The starting design is an 83-residue minibinder that lays its N-terminal loop and first helix across loops and strands of its target, a GNAT family acetyltransferase.

Target sequence: MRKPKGNSVRIVRLSTSNDEAIRLLQEYYEAVCVVQRDTPEAIQGIIDDPFSAVWLAYLEEKAVGCVVLRKLASIPFAGECKRLYVQPAARGNGIANNLLEVQEDFARTKGLRWIYLDSYDDLKAAIALYLQRGYVSCARYNDNPQATVFLRKYIGSRS

Starting binder sequence: DELYLEADMFMDAEYVGEFLEYAQQQLTPRQKAQAAEVLEEAARRDPSLFRGLSPRQRELLRELYEVARREGRDVSFAAFARQ

A model of the two together, with the target as the first chain:
């Protein structure tokens, strides 16, 4: 099967939290078995921070995916990629790759030089995508007890 | 209050310069001492990262090393004095 012709993914950076974002994040928490879940207040705090953001991806007018960028305090000029999720039925449309691309472009415009992430080795498809996009292994940079994989990508750009 | 810094995070001279400006404004003396140790290792690995520093940035680097020495760190500014 060839990739869909004329099928466009619309990616929106949130200006305020909404039910679509909450629903997708809940699905993510369940799918990955996240112990430390975001409160609505924490999500709004991310949206309000000028170096952080939450994105939703829409396919055929339905919110089907999300990703979060959170500015890291412990690593100067770095952000953290969190909560990358695409609903099973929407996979195979390049949506996760598009979410990561928009995230990287945003981080560059904010002057960030690195994006870090943690994962664990059961998340093979996500890890494969990160590696394909140029992420490389790095040392542990946080205290997330669930994480067994740590990756980072240099996104520095000349302005 | 420790930063997660690694010497290989500095990929170009512009980034080193921006980090020095950030460190002067944002870091505590203890964090500055940590940064000085990391920058010394970065200079050992790739001295060219430090050749393009402006006079202001080189002064910031010198000040950073003075703070690190006052904090009791075994660091040497000699690697940068030859630039």

All structures here are computer models, and the effects on binding are predicted from their interfaces rather than measured.

In the binder's loop, Leu3, Tyr4 and Leu5 follow the target's Ser74 to Pro76 segment. Binder Met9 and Met11 lie against target Trp114, while binder Asp8 and Asp12 pair with target Arg152 and Arg113, respectively. The first helix presents Tyr15, Glu18, Phe19 and Tyr22 to the surface around target Pro76 and Phe77. Each variant is compared with the parent sequence, meaning the best design so far.

## Met9 to Asp

Binder Met9, which rests on target Trp114 and makes a backbone hydrogen bond to it, becomes Asp. This is expected to reduce affinity sharply. The model finds no reliable placement for the binder, plausibly because a short, charged side chain cannot cover an indole ring as methionine does.

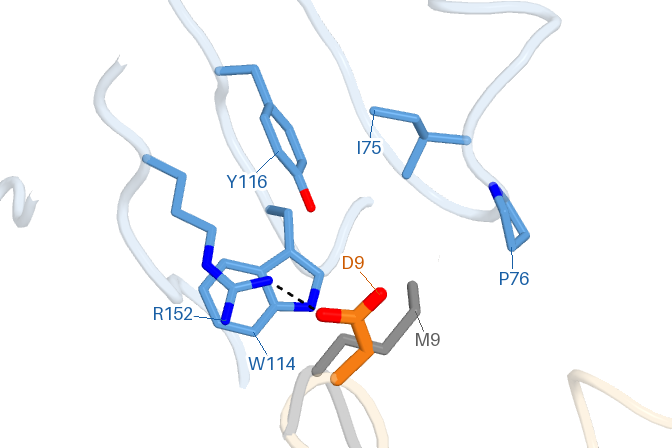
Binder Met9 (gray) to Asp (orange), with target residues including Trp114 and Tyr116 in blue. Throughout, dashed lines are the polar contacts of just the one model drawn; some don't hold up in repeat predictions, and the text doesn't count them.

## Asp8 to Tyr, Glu18 to Gln

Two binder acids change: Asp8, paired with target Arg152, becomes Tyr, and Glu18, which touches target Phe77 and pairs with Arg113, becomes Gln. The combination is predicted to be harmful. Tyr8 only grazes target Trp114 and Arg152, while Gln18 keeps the packing and hydrogen-bonds to Arg113. Losing two salt bridges probably outweighs a new one between binder Glu14 and target Arg113.

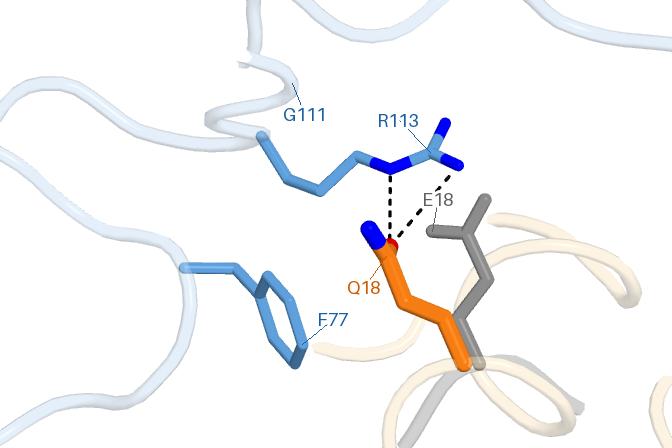
Binder Glu18 to Gln beside target Phe77 and Arg113.

## Tyr15 to His, Glu18 to Phe

Binder Tyr15 hydrogen-bonds to the target's Pro76 backbone and contacts its Phe77, Arg113, Trp114 and Tyr154. It becomes His, while binder Glu18, a partner of Phe77 and Arg113, becomes Phe. A large loss of affinity is expected, and no dependable pose emerges. Both the smaller, more polar ring and the missing charge could contribute.

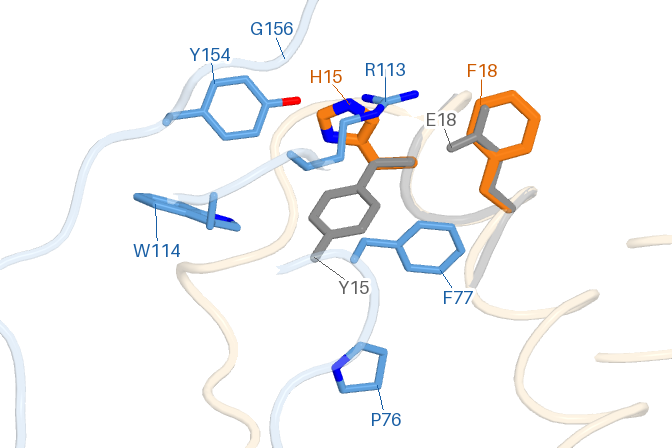
Binder Tyr15 to His and Glu18 to Phe, overlaid on the parent's pose near target Phe77 and Arg113.

## Met9 to Ile

Isoleucine replaces binder Met9 over target Trp114. The substitution is predicted to be very harmful, leaving the binder's position uncertain. Hydrophobicity alone seems insufficient here, and methionine's reach and flexibility may matter.

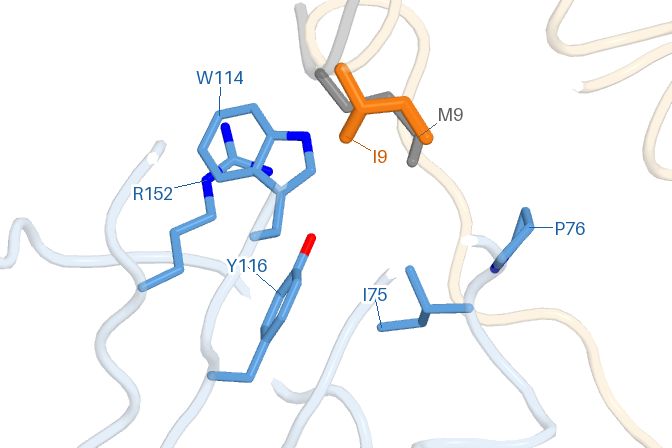
Binder Met9 to Ile near target Ile75 and Trp114.

## Tyr15 to Phe

Changing binder Tyr15 to Phe removes the hydroxyl from a residue that hydrogen-bonds to target Pro76 and touches Phe77, Arg113, Trp114 and Tyr154. This is expected to enhance affinity, and the variant becomes the parent sequence. Phe15 keeps only target Phe77 and Arg113, but binder Phe19 now reaches Phe77 too. The hydrogen bond may not have repaid the cost of burying a hydroxyl.

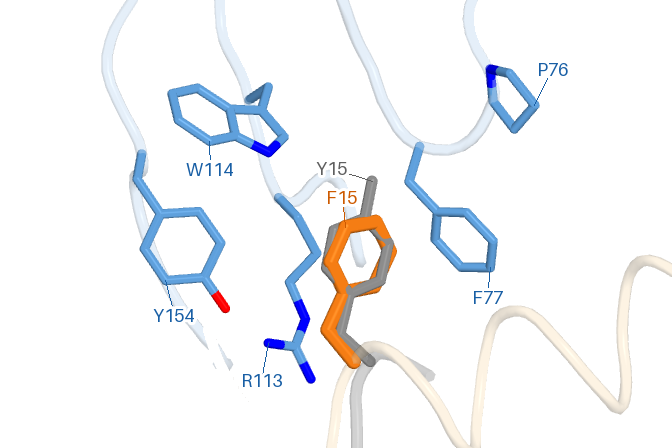
Binder Tyr15 to Phe among target Pro76, Phe77 and Arg113.

## Glu18 to Ser

Binder Glu18, lying against target Phe77 and salt-bridged to Arg113, is shortened to Ser. The change is predicted to be harmless but no improvement, so Glu stays. Ser18 still touches Phe77 and hydrogen-bonds to Arg113, and binder Tyr4 adds packing against target Ser74. This charge appears dispensable.

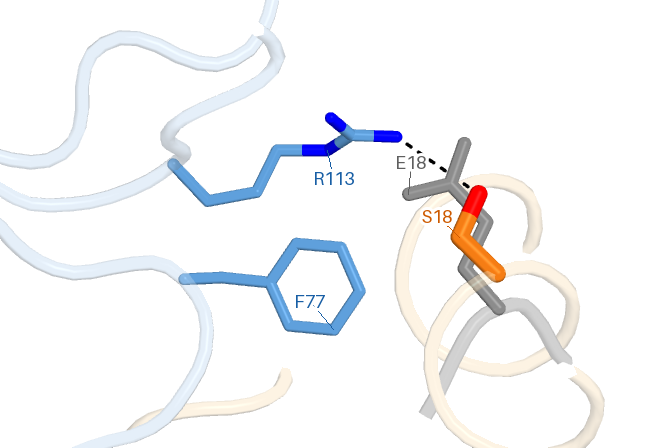
Binder Glu18 to Ser with target Phe77 and Arg113.

## Leu3 to Tyr, Met9 to Arg

In the parent sequence, binder Leu3 touches target Pro76, and binder Met9 contacts target Ile75 and Trp114. They become Tyr and Arg, respectively. Predicted affinity falls steeply, with no convincing docked arrangement. Placing a charge at position 9 is a reasonable suspect, though Tyr3 may share the blame.

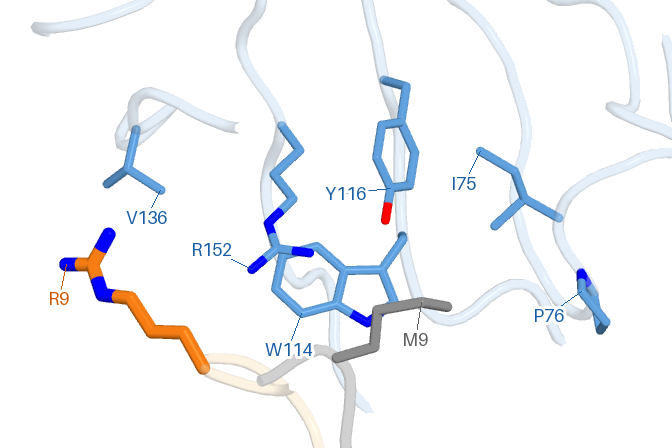
Binder Met9 to Arg, superposed on the parent's pose near target Ile75, Trp114 and Arg152.

## Leu27 to Phe

Binder Leu27, in the loop after the first helix, has no consistent target contact and becomes Phe. This is predicted to be helpful and is carried forward. Phe27 reaches target Pro76, and binder Leu3 and Tyr4 gain packing on target Ser74, although Leu3 leaves Pro76 and binder Phe19 leaves target Phe77. Aromatic rings sit well against proline, which may explain the benefit.

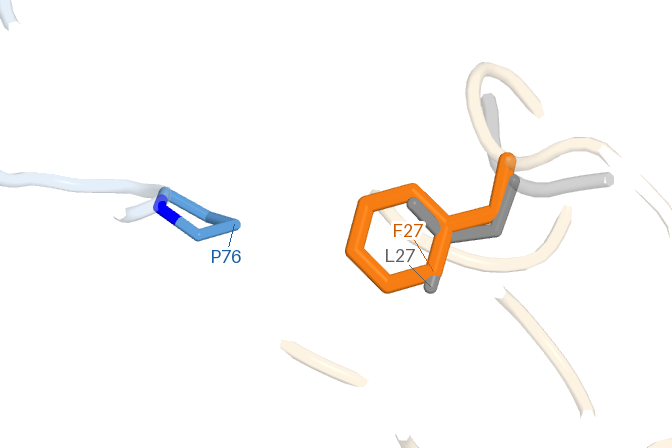
Binder Leu27 to Phe beside target Pro76.

## Glu14 to Asp

Glu14, in the binder's first helix, forms a salt bridge with target Arg113 in this parent and is shortened to Asp. Affinity is expected to stay about the same, and Glu is retained. Asp14 scarcely reaches the arginine. That bridge probably adds little, since binder Asp12 and Glu18 also engage Arg113.

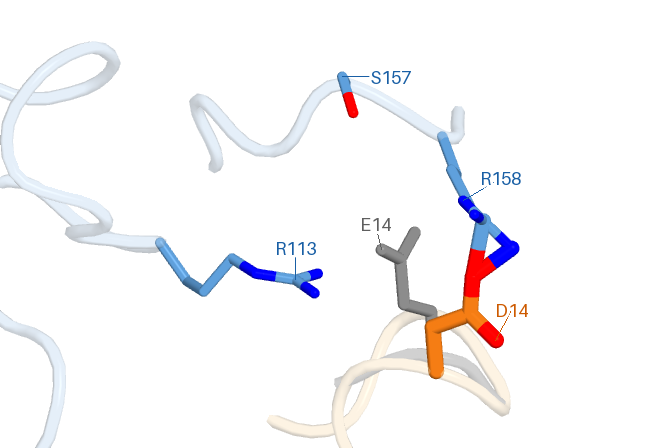
Binder Glu14 to Asp near target Arg113, Ser157 and Arg158.

## Glu6 to Pro, Val38 to Ala

Binder Glu6, a loop residue that brushes target Ala139 and Arg152, becomes Pro, while Val38, in the binder's second helix and without steady target contact, becomes Ala. Together they are expected to enhance affinity, and both enter the parent sequence.

Pro6 only skims target Tyr116 and Arg152, and Ala38 stays out of the interface. Binder Leu3 regains target Pro76 and binder Phe19 regains target Phe77, while binder Tyr4 and Tyr22 lose packing on target Ser74 and Pro76, respectively. Proline might stiffen the loop usefully, but the contacts give no clear explanation, and neither substitution can be credited alone.

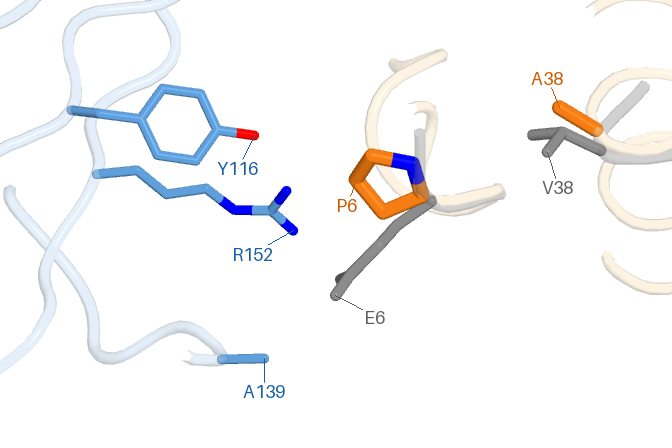
Binder Glu6 to Pro and Val38 to Ala, with target Tyr116, Ala139 and Arg152.

## Phe15 to Lys

Lysine replaces binder Phe15, whose ring lies against target Phe77 and Arg113. This is predicted to be severely harmful, and the binder cannot be placed with confidence. The likely cause is lost aromatic packing, perhaps compounded by a positive charge beside the arginine.

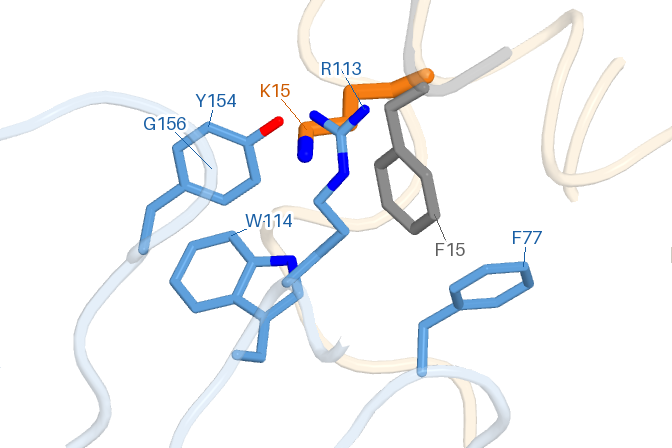
Binder Phe15 to Lys, laid onto the parent's pose by target Phe77 and Arg113.

## Phe15 to Glu

The same binder ring, touching target Phe77 and Arg113, now gives way to Glu. The substitution is expected to reduce affinity greatly. Glu15 makes a salt bridge with target Arg113 and hydrogen-bonds to it and Tyr154, but loses Phe77. Binder Asp12 gives up its own bridge to Arg113, and binder Leu3 and Met9 lose packing on target Pro76 and Trp114. New polar contacts apparently cannot replace the ring.

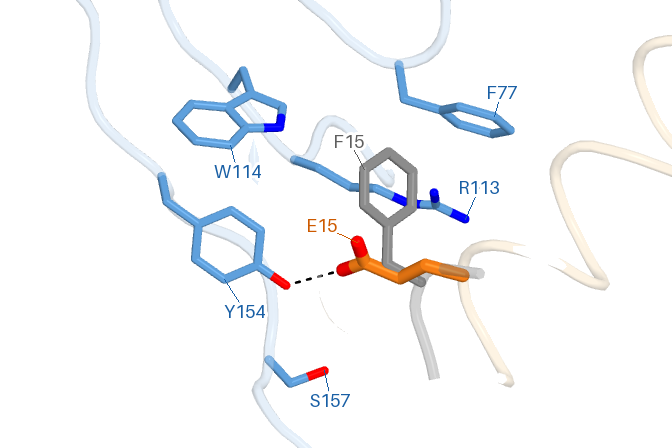
Binder Phe15 to Glu with target Phe77, Arg113 and Tyr154.

## Phe19 to Leu, Phe27 to Trp

Binder Phe19, spanning target Pro76 and Phe77, becomes Leu, and binder Phe27, also on Pro76, becomes Trp. The pair is predicted to be highly harmful. Leu19 retains only Phe77, while Trp27 stays on Pro76. Binder Met9 gains Pro76, but binder Leu3 leaves target Ser74 and Pro76, and binder Glu18 leaves Phe77. Either size change could have disturbed the fit around this target loop.

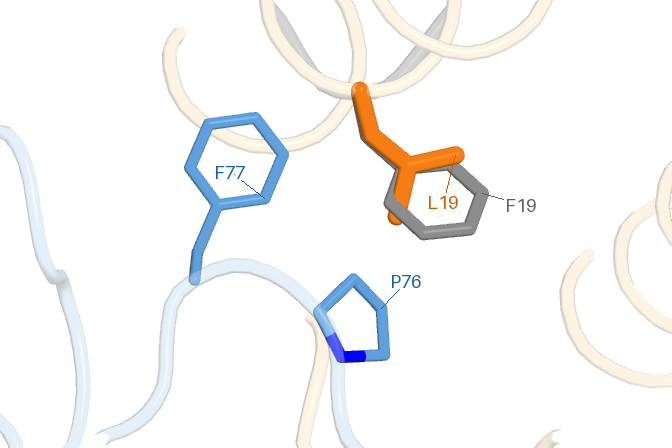
Binder Phe19 to Leu beside target Pro76 and Phe77.

## Leu3 to Gly

Binder Leu3 covers target Ser74 and Pro76, and changing it to Gly removes its side chain. A large drop in affinity is predicted, with no well-defined pose. Glycine probably both sacrifices packing and loosens the binder's loop.

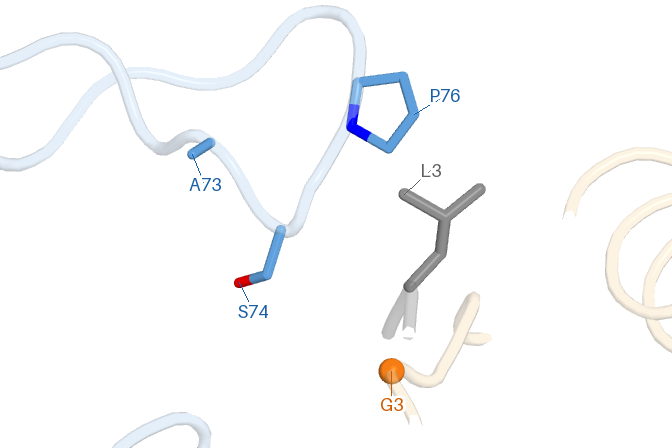
Binder Leu3 to Gly, overlaid on the parent's pose near target Ser74 and Pro76.

## Tyr4 to Arg

Binder Tyr4, which shares a main-chain hydrogen bond with target Ser74 and lies against Ile75 and Tyr141, becomes Arg. This is expected to reduce affinity. Arg4 keeps all those contacts, so they do not explain the loss. A neutral ring may simply suit this largely nonpolar patch better.

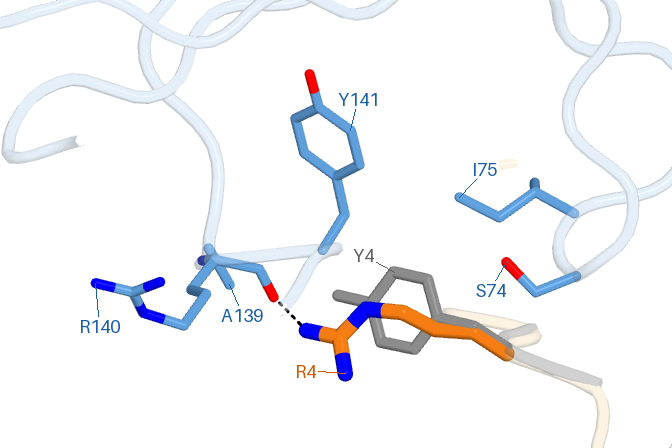
Binder Tyr4 to Arg among target Ser74, Ile75 and Tyr141.

## Phe15 to Leu

Leucine takes the place of binder Phe15 against target Phe77 and Arg113. The prediction is a much reduced affinity. Leu15 keeps both neighbours and binder Tyr22 gains target Pro76, but binder Leu3 and Met9 lose packing on target Pro76 and Trp114. The same losses accompany Glu15, suggesting that the ring helps seat the binder's loop.

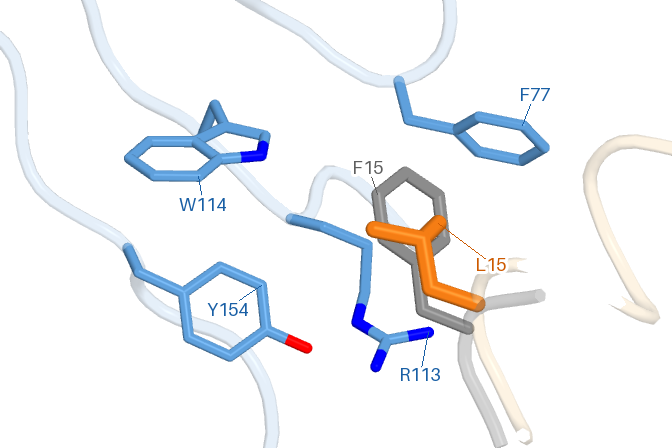
Binder Phe15 to Leu near target Phe77, Arg113 and Trp114.

## Tyr22 to Trp

Tyr22, on the binder's first helix and touching target Phe77, is enlarged to Trp. This is predicted to be strongly harmful. Trp22 still meets Phe77, so the contacts offer no reason, although the bulkier indole may fit awkwardly.

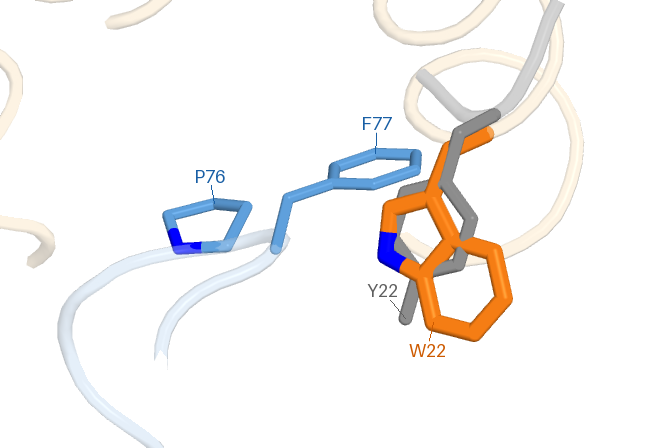
Binder Tyr22 to Trp with target Pro76 and Phe77.

## Asp8 to Trp, Met9 to Leu

Binder Asp8, salt-bridged to target Arg152, becomes Trp, and binder Met9, on target Trp114, becomes Leu. The variant is expected to reduce affinity markedly and yields no trustworthy pose. The lost ion pair and the branched replacement for methionine are both plausible causes.

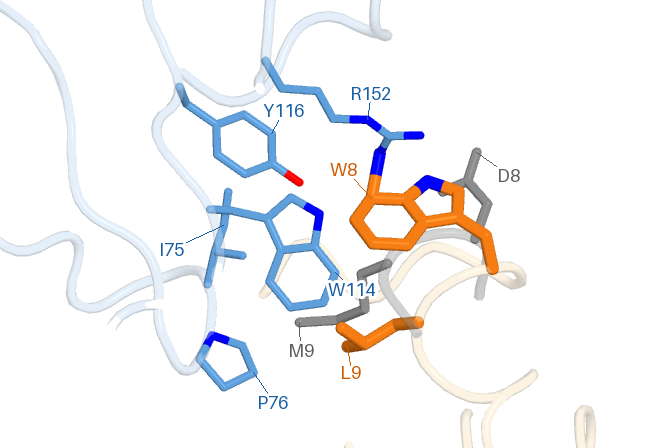
Binder Asp8 to Trp and Met9 to Leu near target Trp114 and Arg152.

## The resulting design

The best design carries Glu6 to Pro, Tyr15 to Phe, Leu27 to Phe and Val38 to Ala. Its interface is modelled with confidence, and the substitutions together are expected to enhance affinity greatly over the start.

Final binder sequence: DELYLPADMFMDAEFVGEFLEYAQQQFTPRQKAQAAEALEEAARRDPSLFRGLSPRQRELLRELYEVARREGRDVSFAAFARQ

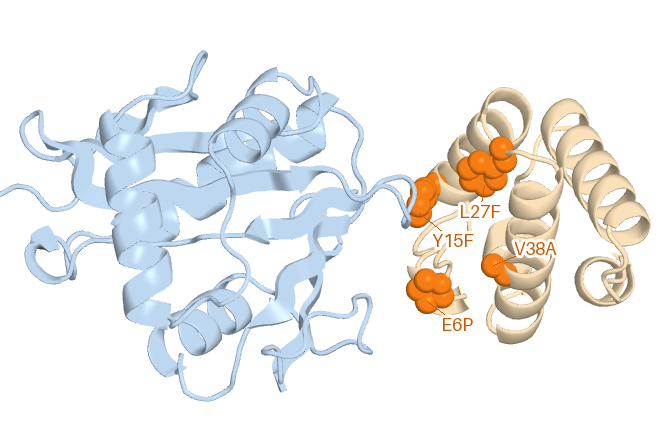
The final complex, with the target pale blue, the binder pale orange and side chains that differ from the start as orange spheres.

The predictions favor a binder that surrounds target Pro76 and Phe77 with aromatic rings of the appropriate size: Phe at binder positions 15, 19 and 27, and Tyr at 22. Position 15 does better with Phe than Tyr, and far worse with Leu, Lys or Glu. The case for Phe19 is less direct, since it changes only alongside another residue.

In the binder's loop, they favor Leu3 against target Ser74 and Pro76, Tyr4 against target Ile75 and Tyr141, and the flexible, unbranched Met9 on target Trp114. Binder Leu5 and Met11 add packing but are untested, and Pro6 is supported only together with Ala38. Binder Asp8 and Asp12 supply acids for target Arg152 and Arg113, though neither is tested alone, whereas the salt bridge from either Glu14 or Glu18 appears expendable.

The models argue against removing the side chain of binder Leu3, replacing Met9, enlarging Tyr22 to Trp, or trading aromatic packing for charge, even when that charge finds a partner on the target.